The target is a DUF3574 domain-containing protein from Weeksellaceae.

Target sequence: MKKLLTLLVLFLGLGMANAQNEKFNTFYIYNFINTSDAKTAVFTPIVTIQVENADNSEVRHEIHNQFTAYLKDYVKKKMGIDGVATFGRGEVWLRSVELDREEELAYTAKYQKDKKILFTGSDFDFKFVNPKK

Starting nanobody, numbered sequentially along the chain: EVQLVESGGGVVQPGGSLRLSCAASGFTISNYYTYWYRQAAGIERELIASISSRGFIYYVDSVKGRFTISRDNSENTMYLQMNSLRAEDTGLYYCAAKIYRGGYTDYYWGQGTLVTVSS

Computed backbone of the complex, before any changes:
């Protein structure tokens, strides 16, 4: 009885405190871009970004904006592709981003079989510039 | 306003079963990626199950075969059926939704529901 009650209080306290006070300093993001003829998709790797308050909506919006602009420029200049970028797929838990990317690749391969899947090269080197620094 | 509310936690003996519910409001649960996380004392929050908008299901190895994620669109609710519960399943269980809006992603959490597996 006392041992069980003590355990419950510890779990409640630790769980709530961790959820309310979690700080995120790392953001994970990928994206893909479809060619205008819809016959090709170009996927990025998952990029790790070190940034304070990575779960803050303004920070996340800025990361998404810069990443999408970088990807569009990369594929045009390096691959000769004009395309339509999707919404950037990023957040503060790596496993969640991994699952999102795995599913998107699997969905494309299964349901869009005529679409060629390409990947950005080793020269894909996005760097986030935090406007608040 | 987006809200997620967990329920169904409690105290159960090893080998027992519980069903957790995650009631969603302000969005249609089947349109988004949704998750179950758990947090044991002194450990970082762990993703244990997820279901995508397209119906792709993930389980962490430690719960595979014992837990089942599902959703009921008529009730706008996600479930976690937990069978063959073990002491190491004790923890605070959260549901979450990843919502893509306006070129960015927002992540919404419930308050958590406590599961205690004890003899």
């Amino acid at each position: 009885m006392k041992k069980l009650l003590t355990l419950l209080v510890l779990f409640l306290g630790l769980g709530m405190a961790n959820a309310q006070n979690e700080k995120f300093n790392t953001f994970y993001i990928y994206n893909f871009i479809n060619t205008s003829d819809a016959k090709t998709a170009v996927f990025t790797p998952i990029v790790t970004i070190q940034v304070e308050n990575a779960d803050n909506s303004e920070v996340r919006h800025e990361i998404h904006n810069q990443f999408t602009a970088y990807l569009k420029d990369y594929v045009k200049k390096k691959m000769g592709i004009d395309g339509v970028a999707t919404f950037g797929r990023g957040e503060v838990w790596l496993r969640s981003v991994e699952l999102d990317r795995e599913e998107e690749l699997a969905y494309t391969a299964k349901y869009q079989k005529d679409k060629k899947i390409l990947f950005t090269g080793s020269d894909f080197d996005f760097k986030f510039v935090n406007p608040k620094k | 306003e987006v809200q997620l509310v967990e329920s169904g936690g409690g105290v159960v003996q090893p080998g027992g079963s519980l069903r957790l519910s995650c009631a969603a409001s302000g969005f249609t649960i089947s349109n988004y990626y949704t998750y179950w996380y758990r947090q044991a004392a002194g450990i970082e929050r762990e993703l244990i199950a997820s279901i995508s908008s397209r119906g792709f299901i993930y389980y962490v190895d430690s719960v595979k075969g014992r837990f089942t994620i599902s959703r009921d669109n008529s009730e706008n609710t996600m479930y976690l059926q937990m069978n063959s519960l073990r002491a190491e399943d004790t923890g605070l269980y959260y549901c979450a939704a990843k919502i893509y809006r306006g070129g960015y992603t927002d992540y919404y959490w419930g308050q958590g529901t406590l599961v205690t597996v004890s003899s």

Every structure and outcome here comes from a model's assessment of the predicted interface, not from measurement.

What does Y107M, in the binder's CDR3, do? Predicted affinity rises. The starting nanobody has no reliable placement, whereas this variant settles with M107 against target E91, perhaps because flexible methionine fits where a rigid ring cannot. It becomes the template, the best design so far, on which further mutations are made.

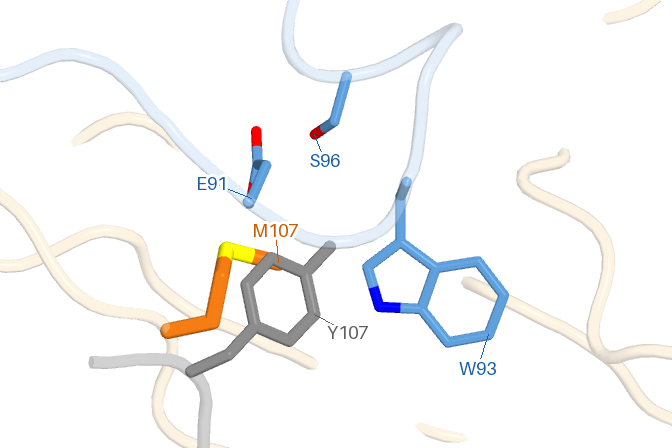
Y107M near target E91, W93 and S96, with the old side chain gray, the new one orange and target residues blue. These views use one predicted model apiece and draw its polar contacts as dashes; the text counts only contacts that most of the models share.

What happens with G55D and Y58W in CDR2, plus G103V in CDR3? Computed binding goes up, and all three enter the template. G103 only grazes target F87 and G88, but V103 forms a backbone-to-backbone hydrogen bond with G88. W58 offers a broader ring to the same target residues as tyrosine, R95 and L99. Position 55 makes no lasting contact either way, and binder R45 leaves target W93. No mutation can be credited alone.

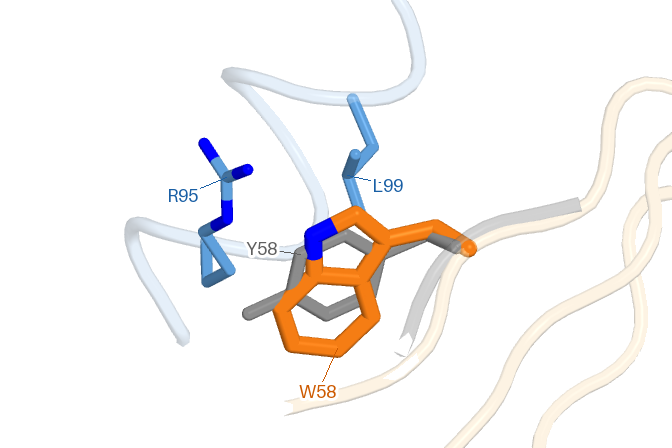
Y58W beside target R95 and L99.

How does F56R in CDR2 fare alongside Y100W and Y104E in CDR3? This variant is expected to be a far weaker binder and is discarded. In the template, the three aromatic residues lie against target E103, F87 and the H61/H64/N65 patch, respectively. The variant cannot be placed reliably, so its contacts offer no explanation.

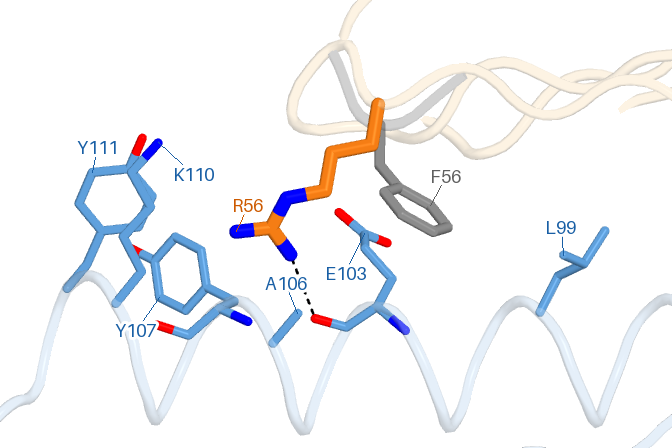
F56R with target L99, E103, Y107 and Y111.

Suppose CDR3 takes Y100L, V103L and Y104S: what follows? Predicted affinity falls, so the template stands. L100 still touches target F87, and L103 keeps the backbone bond to G88. S104 hydrogen-bonds to target H61 instead of N65, while binder K98 loses its bond to target S96. The cost cannot be assigned to any one change.

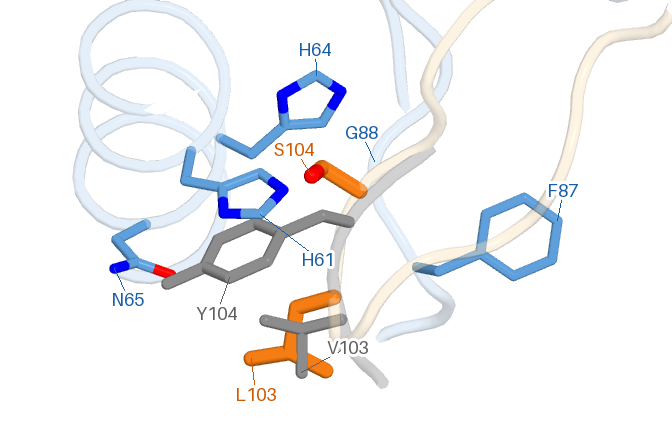
Y104S and V103L near target H61, H64, N65, F87 and G88.

What about R54K and F56R in CDR2, with Y104F in CDR3? Computed binding drops sharply, and none is kept. The template's R54 forms salt bridges with target E103 and E104, F56 rests on E103, and Y104 hydrogen-bonds to target N65. The variant has no dependable pose. Both variants carrying F56R fare badly, which casts suspicion on it without isolating it.

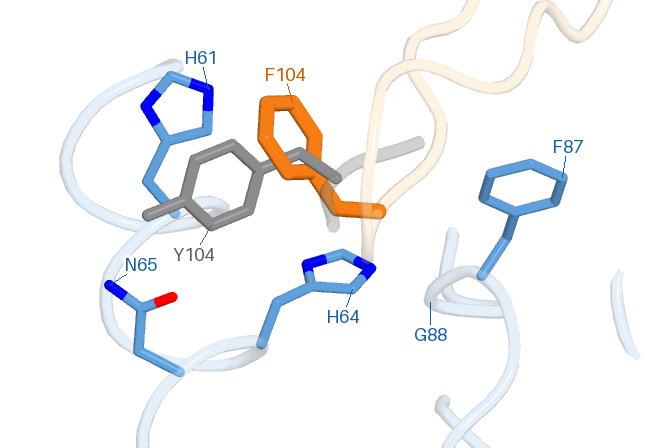
Y104F near target H61, H64 and N65.

How do Y100F, V103T and Y104L, all in CDR3, affect binding? Together they are predicted to be harmful and are left behind. F100 keeps its contact with target F87, but T103 loses the backbone bond to G88. L104 touches target H61 and H64 without bonding to N65. A less securely seated loop is a plausible cause.

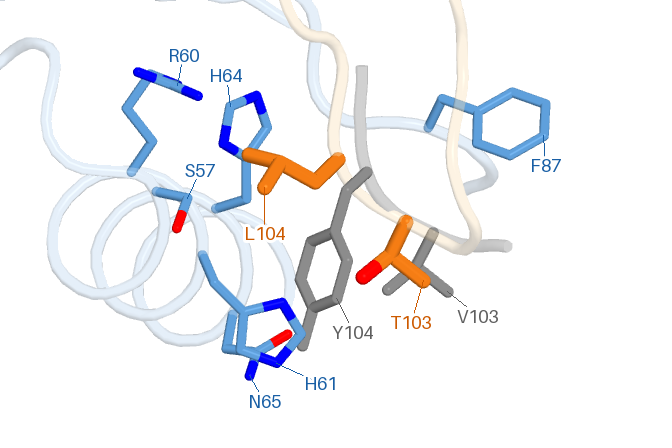
Y104L and V103T with target H61, H64, N65 and F87.

What does R54L in CDR2 do by itself? Predicted affinity falls steeply, so arginine stays. R54 lies against target Y107 and pairs with E103 and E104, while the leucine variant finds no convincing placement. Leucine is shorter and uncharged, which suggests that reaching this acidic patch with a positive charge matters.

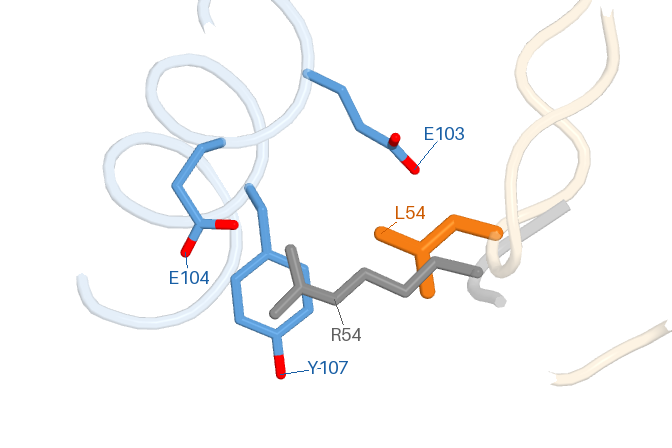
R54L beside target E103, E104 and Y107.

What if R54Y in CDR2 joins K98R and Y104G in CDR3? The result is expected to be a much weaker binder, and the template is unchanged. Tyrosine cannot reproduce R54's salt bridges, a likely liability. However, K98's bonds to target S96 and D100 and Y104's helix contacts are also at stake, and no trustworthy pose separates the effects.

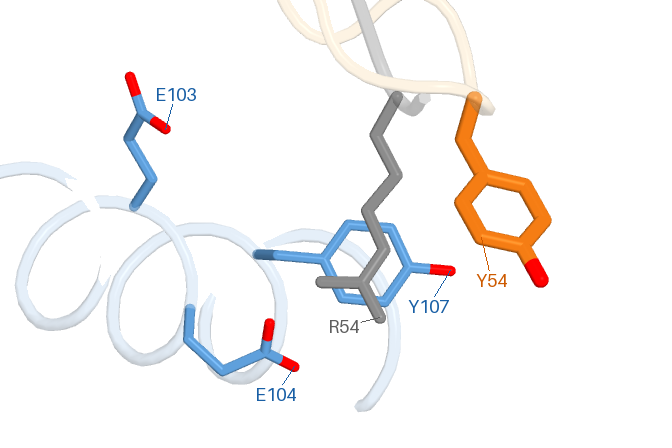
R54Y beside target E103, E104 and Y107.

How does the binder respond to D106Y in CDR3? Computed binding goes far down, and aspartate is retained. D106 forms a salt bridge with target R60, whereas the tyrosine variant has no settled position. Lost charge pairing, added bulk or both could be responsible.

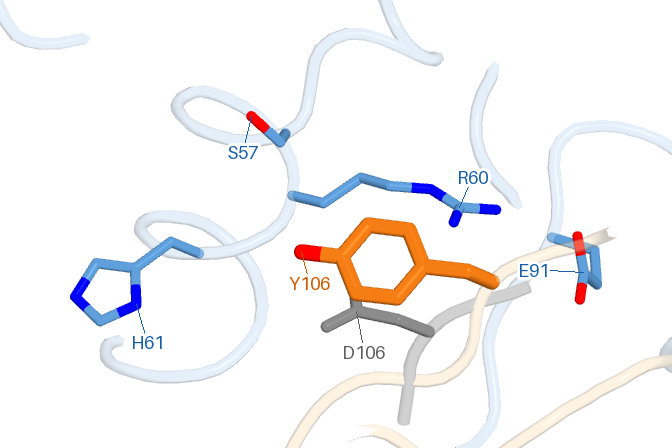
D106Y near target S57, R60, H61 and E91.

What comes of combining Y33R in CDR1, F56W in CDR2 and T105S in CDR3? This variant is expected to be a stronger binder and becomes the template. Position 33 exchanges contact with target L99 for a salt bridge to E103, against which W56 also lies. S105 keeps its backbone bond to target R60 and adds a bond to the G88 backbone. Binder S52 now hydrogen-bonds to E103, and binder K98 moves from target S96 and D100 to E91. Better polar pairing may explain the shared gain.

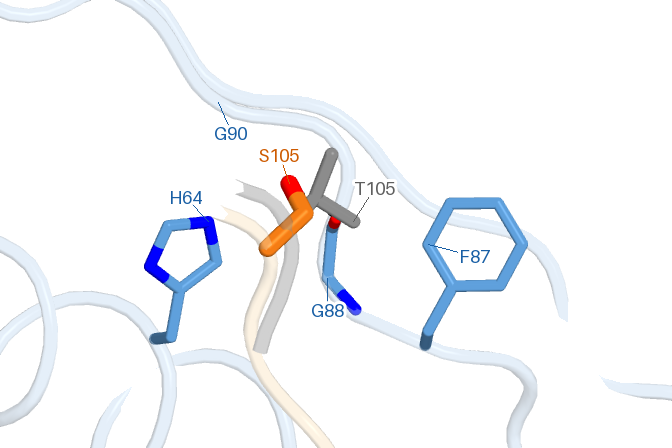
T105S with target H64, F87, G88 and G90.

What is the effect of R33H in CDR1 with K98N and Y100G in CDR3? The set is predicted to be very harmful and is dropped. It replaces the positive partners of target E103 and E91 and removes the ring touching F87. Any of these losses could explain why the variant cannot be positioned reliably.

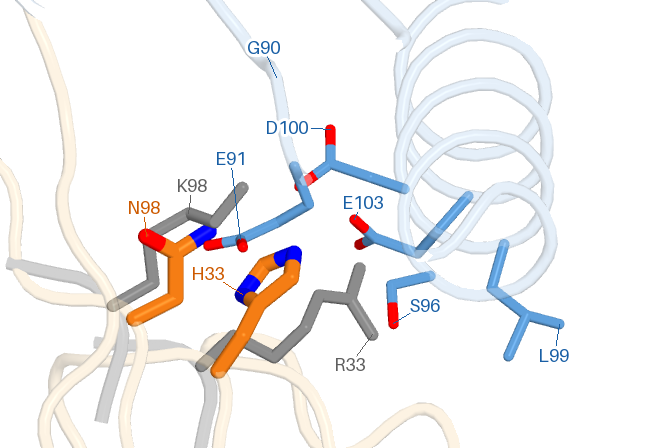
R33H and K98N near target E91, S96, D100 and E103.

Does S52N in CDR2 change anything? Predicted affinity rises, and N52 joins the template. Like serine, asparagine hydrogen-bonds to target E103, but the pose shifts: binder W56 gains contact with target Y107 and Y111, while binder L92 leaves target F11. The longer side chain may hold the bond in a position that allows better aromatic packing.

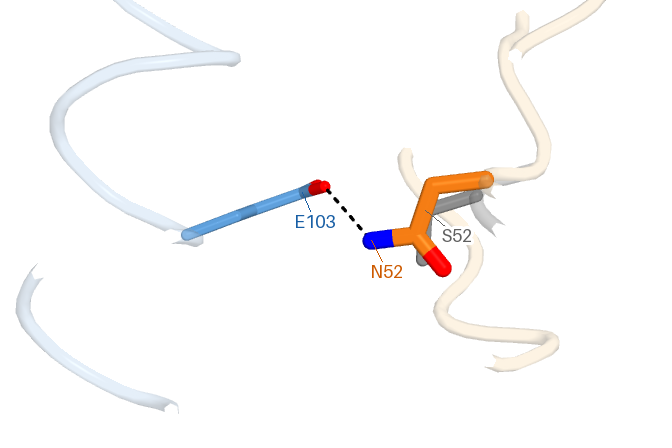
S52N beside target E103.

What happens when CDR3 receives Y104S alone? It is predicted to be harmless but no real gain, so tyrosine stays. Y104 touches target H61 and bonds to N65; serine keeps H61 and bonds to H64 instead. The pose shifts, and binder D106 gains a bond to target S57, while binder K98 approaches the like-charged target R60. Gains and losses may cancel, and the ring appears dispensable in this template.

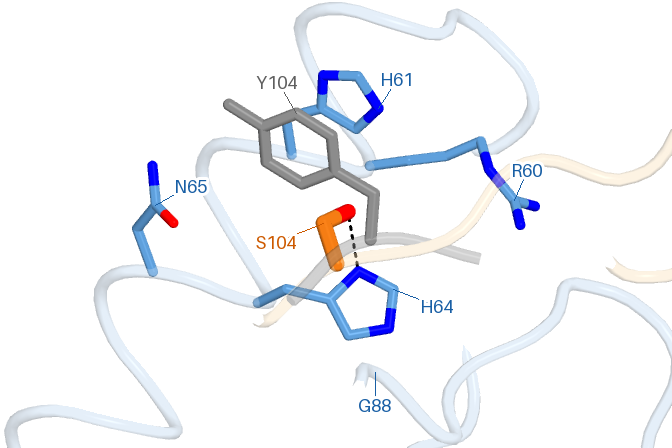
Y104S with target R60, H61, H64, N65 and G88.

Where does R33K in CDR1 lead when paired with Y100W and V103G in CDR3? Computed binding goes down, and the template holds. R33 by now bridges both target D100 and E103, but lysine reaches only E103. W100 loses target F87, and G103 gives up packing against N65 and T68 along with the G88 backbone bond. Glycine may loosen the loop, though the effects are entangled and the pose shifts.

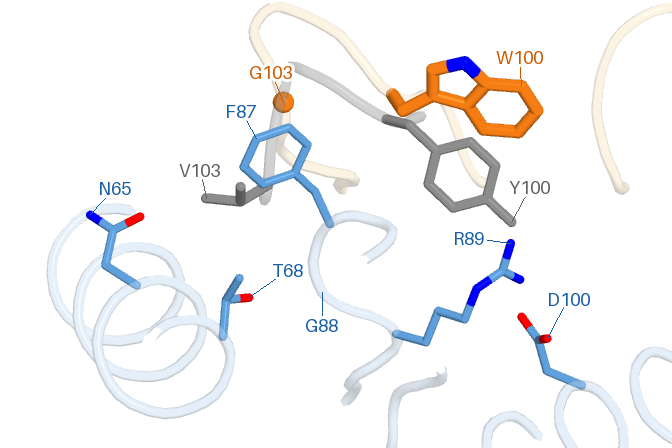
V103G and Y100W near target N65, T68, F87 and G88.

How do N52I and R54S in CDR2 perform with S105W in CDR3? Predicted affinity falls a long way, and none is adopted. I52 touches target Y107 instead of bonding to E103, and S54 loses E104 and Y107. W105 trades bonds to target R60 and G88 for contact with F87. New contacts in the shifted pose, including a salt bridge from binder R33 to target E104, apparently cannot compensate.

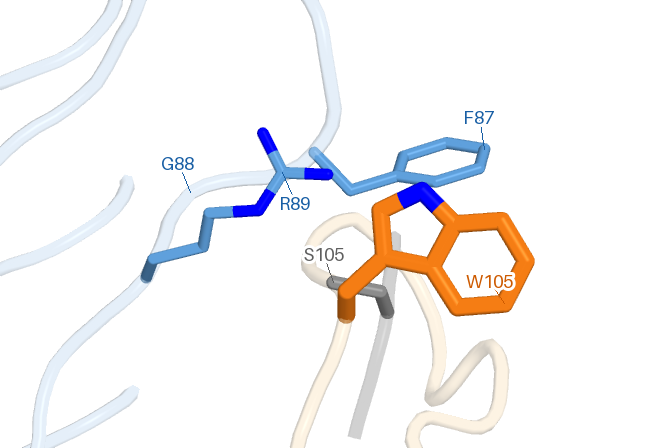
S105W near target F87, G88 and R89, with the old binder laid onto the new pose.

What results from N52S in CDR2 with K98S and V103R in CDR3? The variant is expected to be a far weaker binder and is set aside. S52 still bonds to target E103, and R103 keeps the backbone bond to target G88. However, S98 loses lysine's salt bridge to target E91 and its bond to G90, while binder W56 leaves target Y111. Removing that charge and undoing S52N probably both contribute.

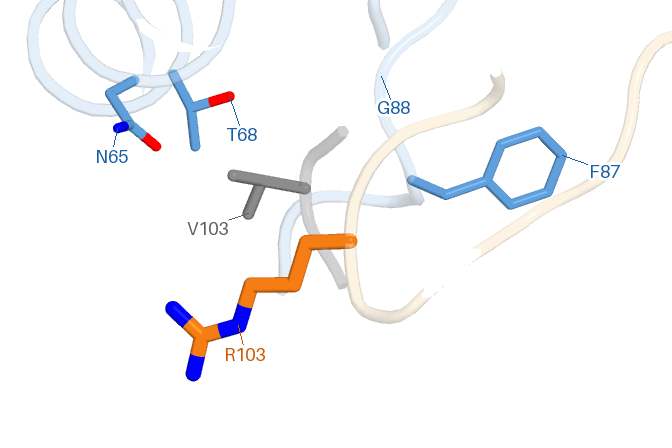
V103R near target N65, T68, F87 and G88.

The best design overall carries Y33R, S52N, G55D, F56W, Y58W, G103V, T105S and Y107M. It has a confidently modelled interface and is predicted to bind far better than the start.

Final sequence: EVQLVESGGGVVQPGGSLRLSCAASGFTISNYRTYWYRQAAGIERELIASINSRDWIWYVDSVKGRFTISRDNSENTMYLQMNSLRAEDTGLYYCAAKIYRGVYSDMYWGQGTLVTVSS

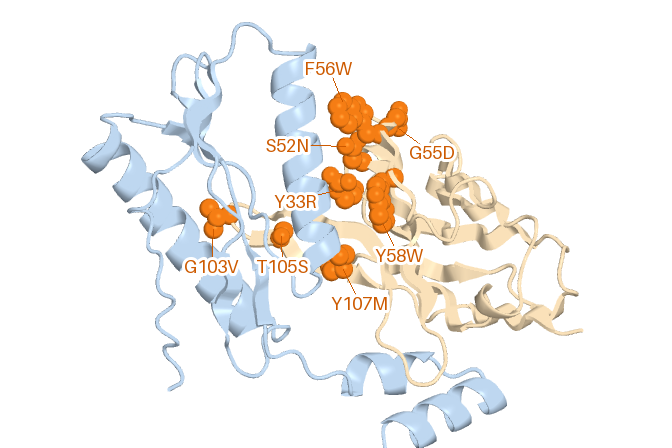
The final complex, with the target pale blue, the binder pale orange and side chains that differ from the start as orange spheres.

The predictions favor a binder that matches this target's charges. Binder R33 and R54 cover the acidic helix bearing D100, E103 and E104, where N52 adds a hydrogen bond. Binder K98 pairs with target E91, and binder D106 with target R60. Single mutations give the clearest support to R54, D106, N52 and the flexible M107.

Around these, the favored design has broad aromatic side chains: W56 against target Y107 and Y111, W58 against R95 and L99, and Y100 against F87. Compact V103 and S105 hydrogen-bond to the target's backbone at G88. These preferences come from combined mutations and are less certain, while binder position 104 accepts either tyrosine or serine. The predictions argue against replacing the charges at binder positions 54 and 106 with hydrophobic side chains and, more tentatively, against arginine at 56 or giving up lysine at 98.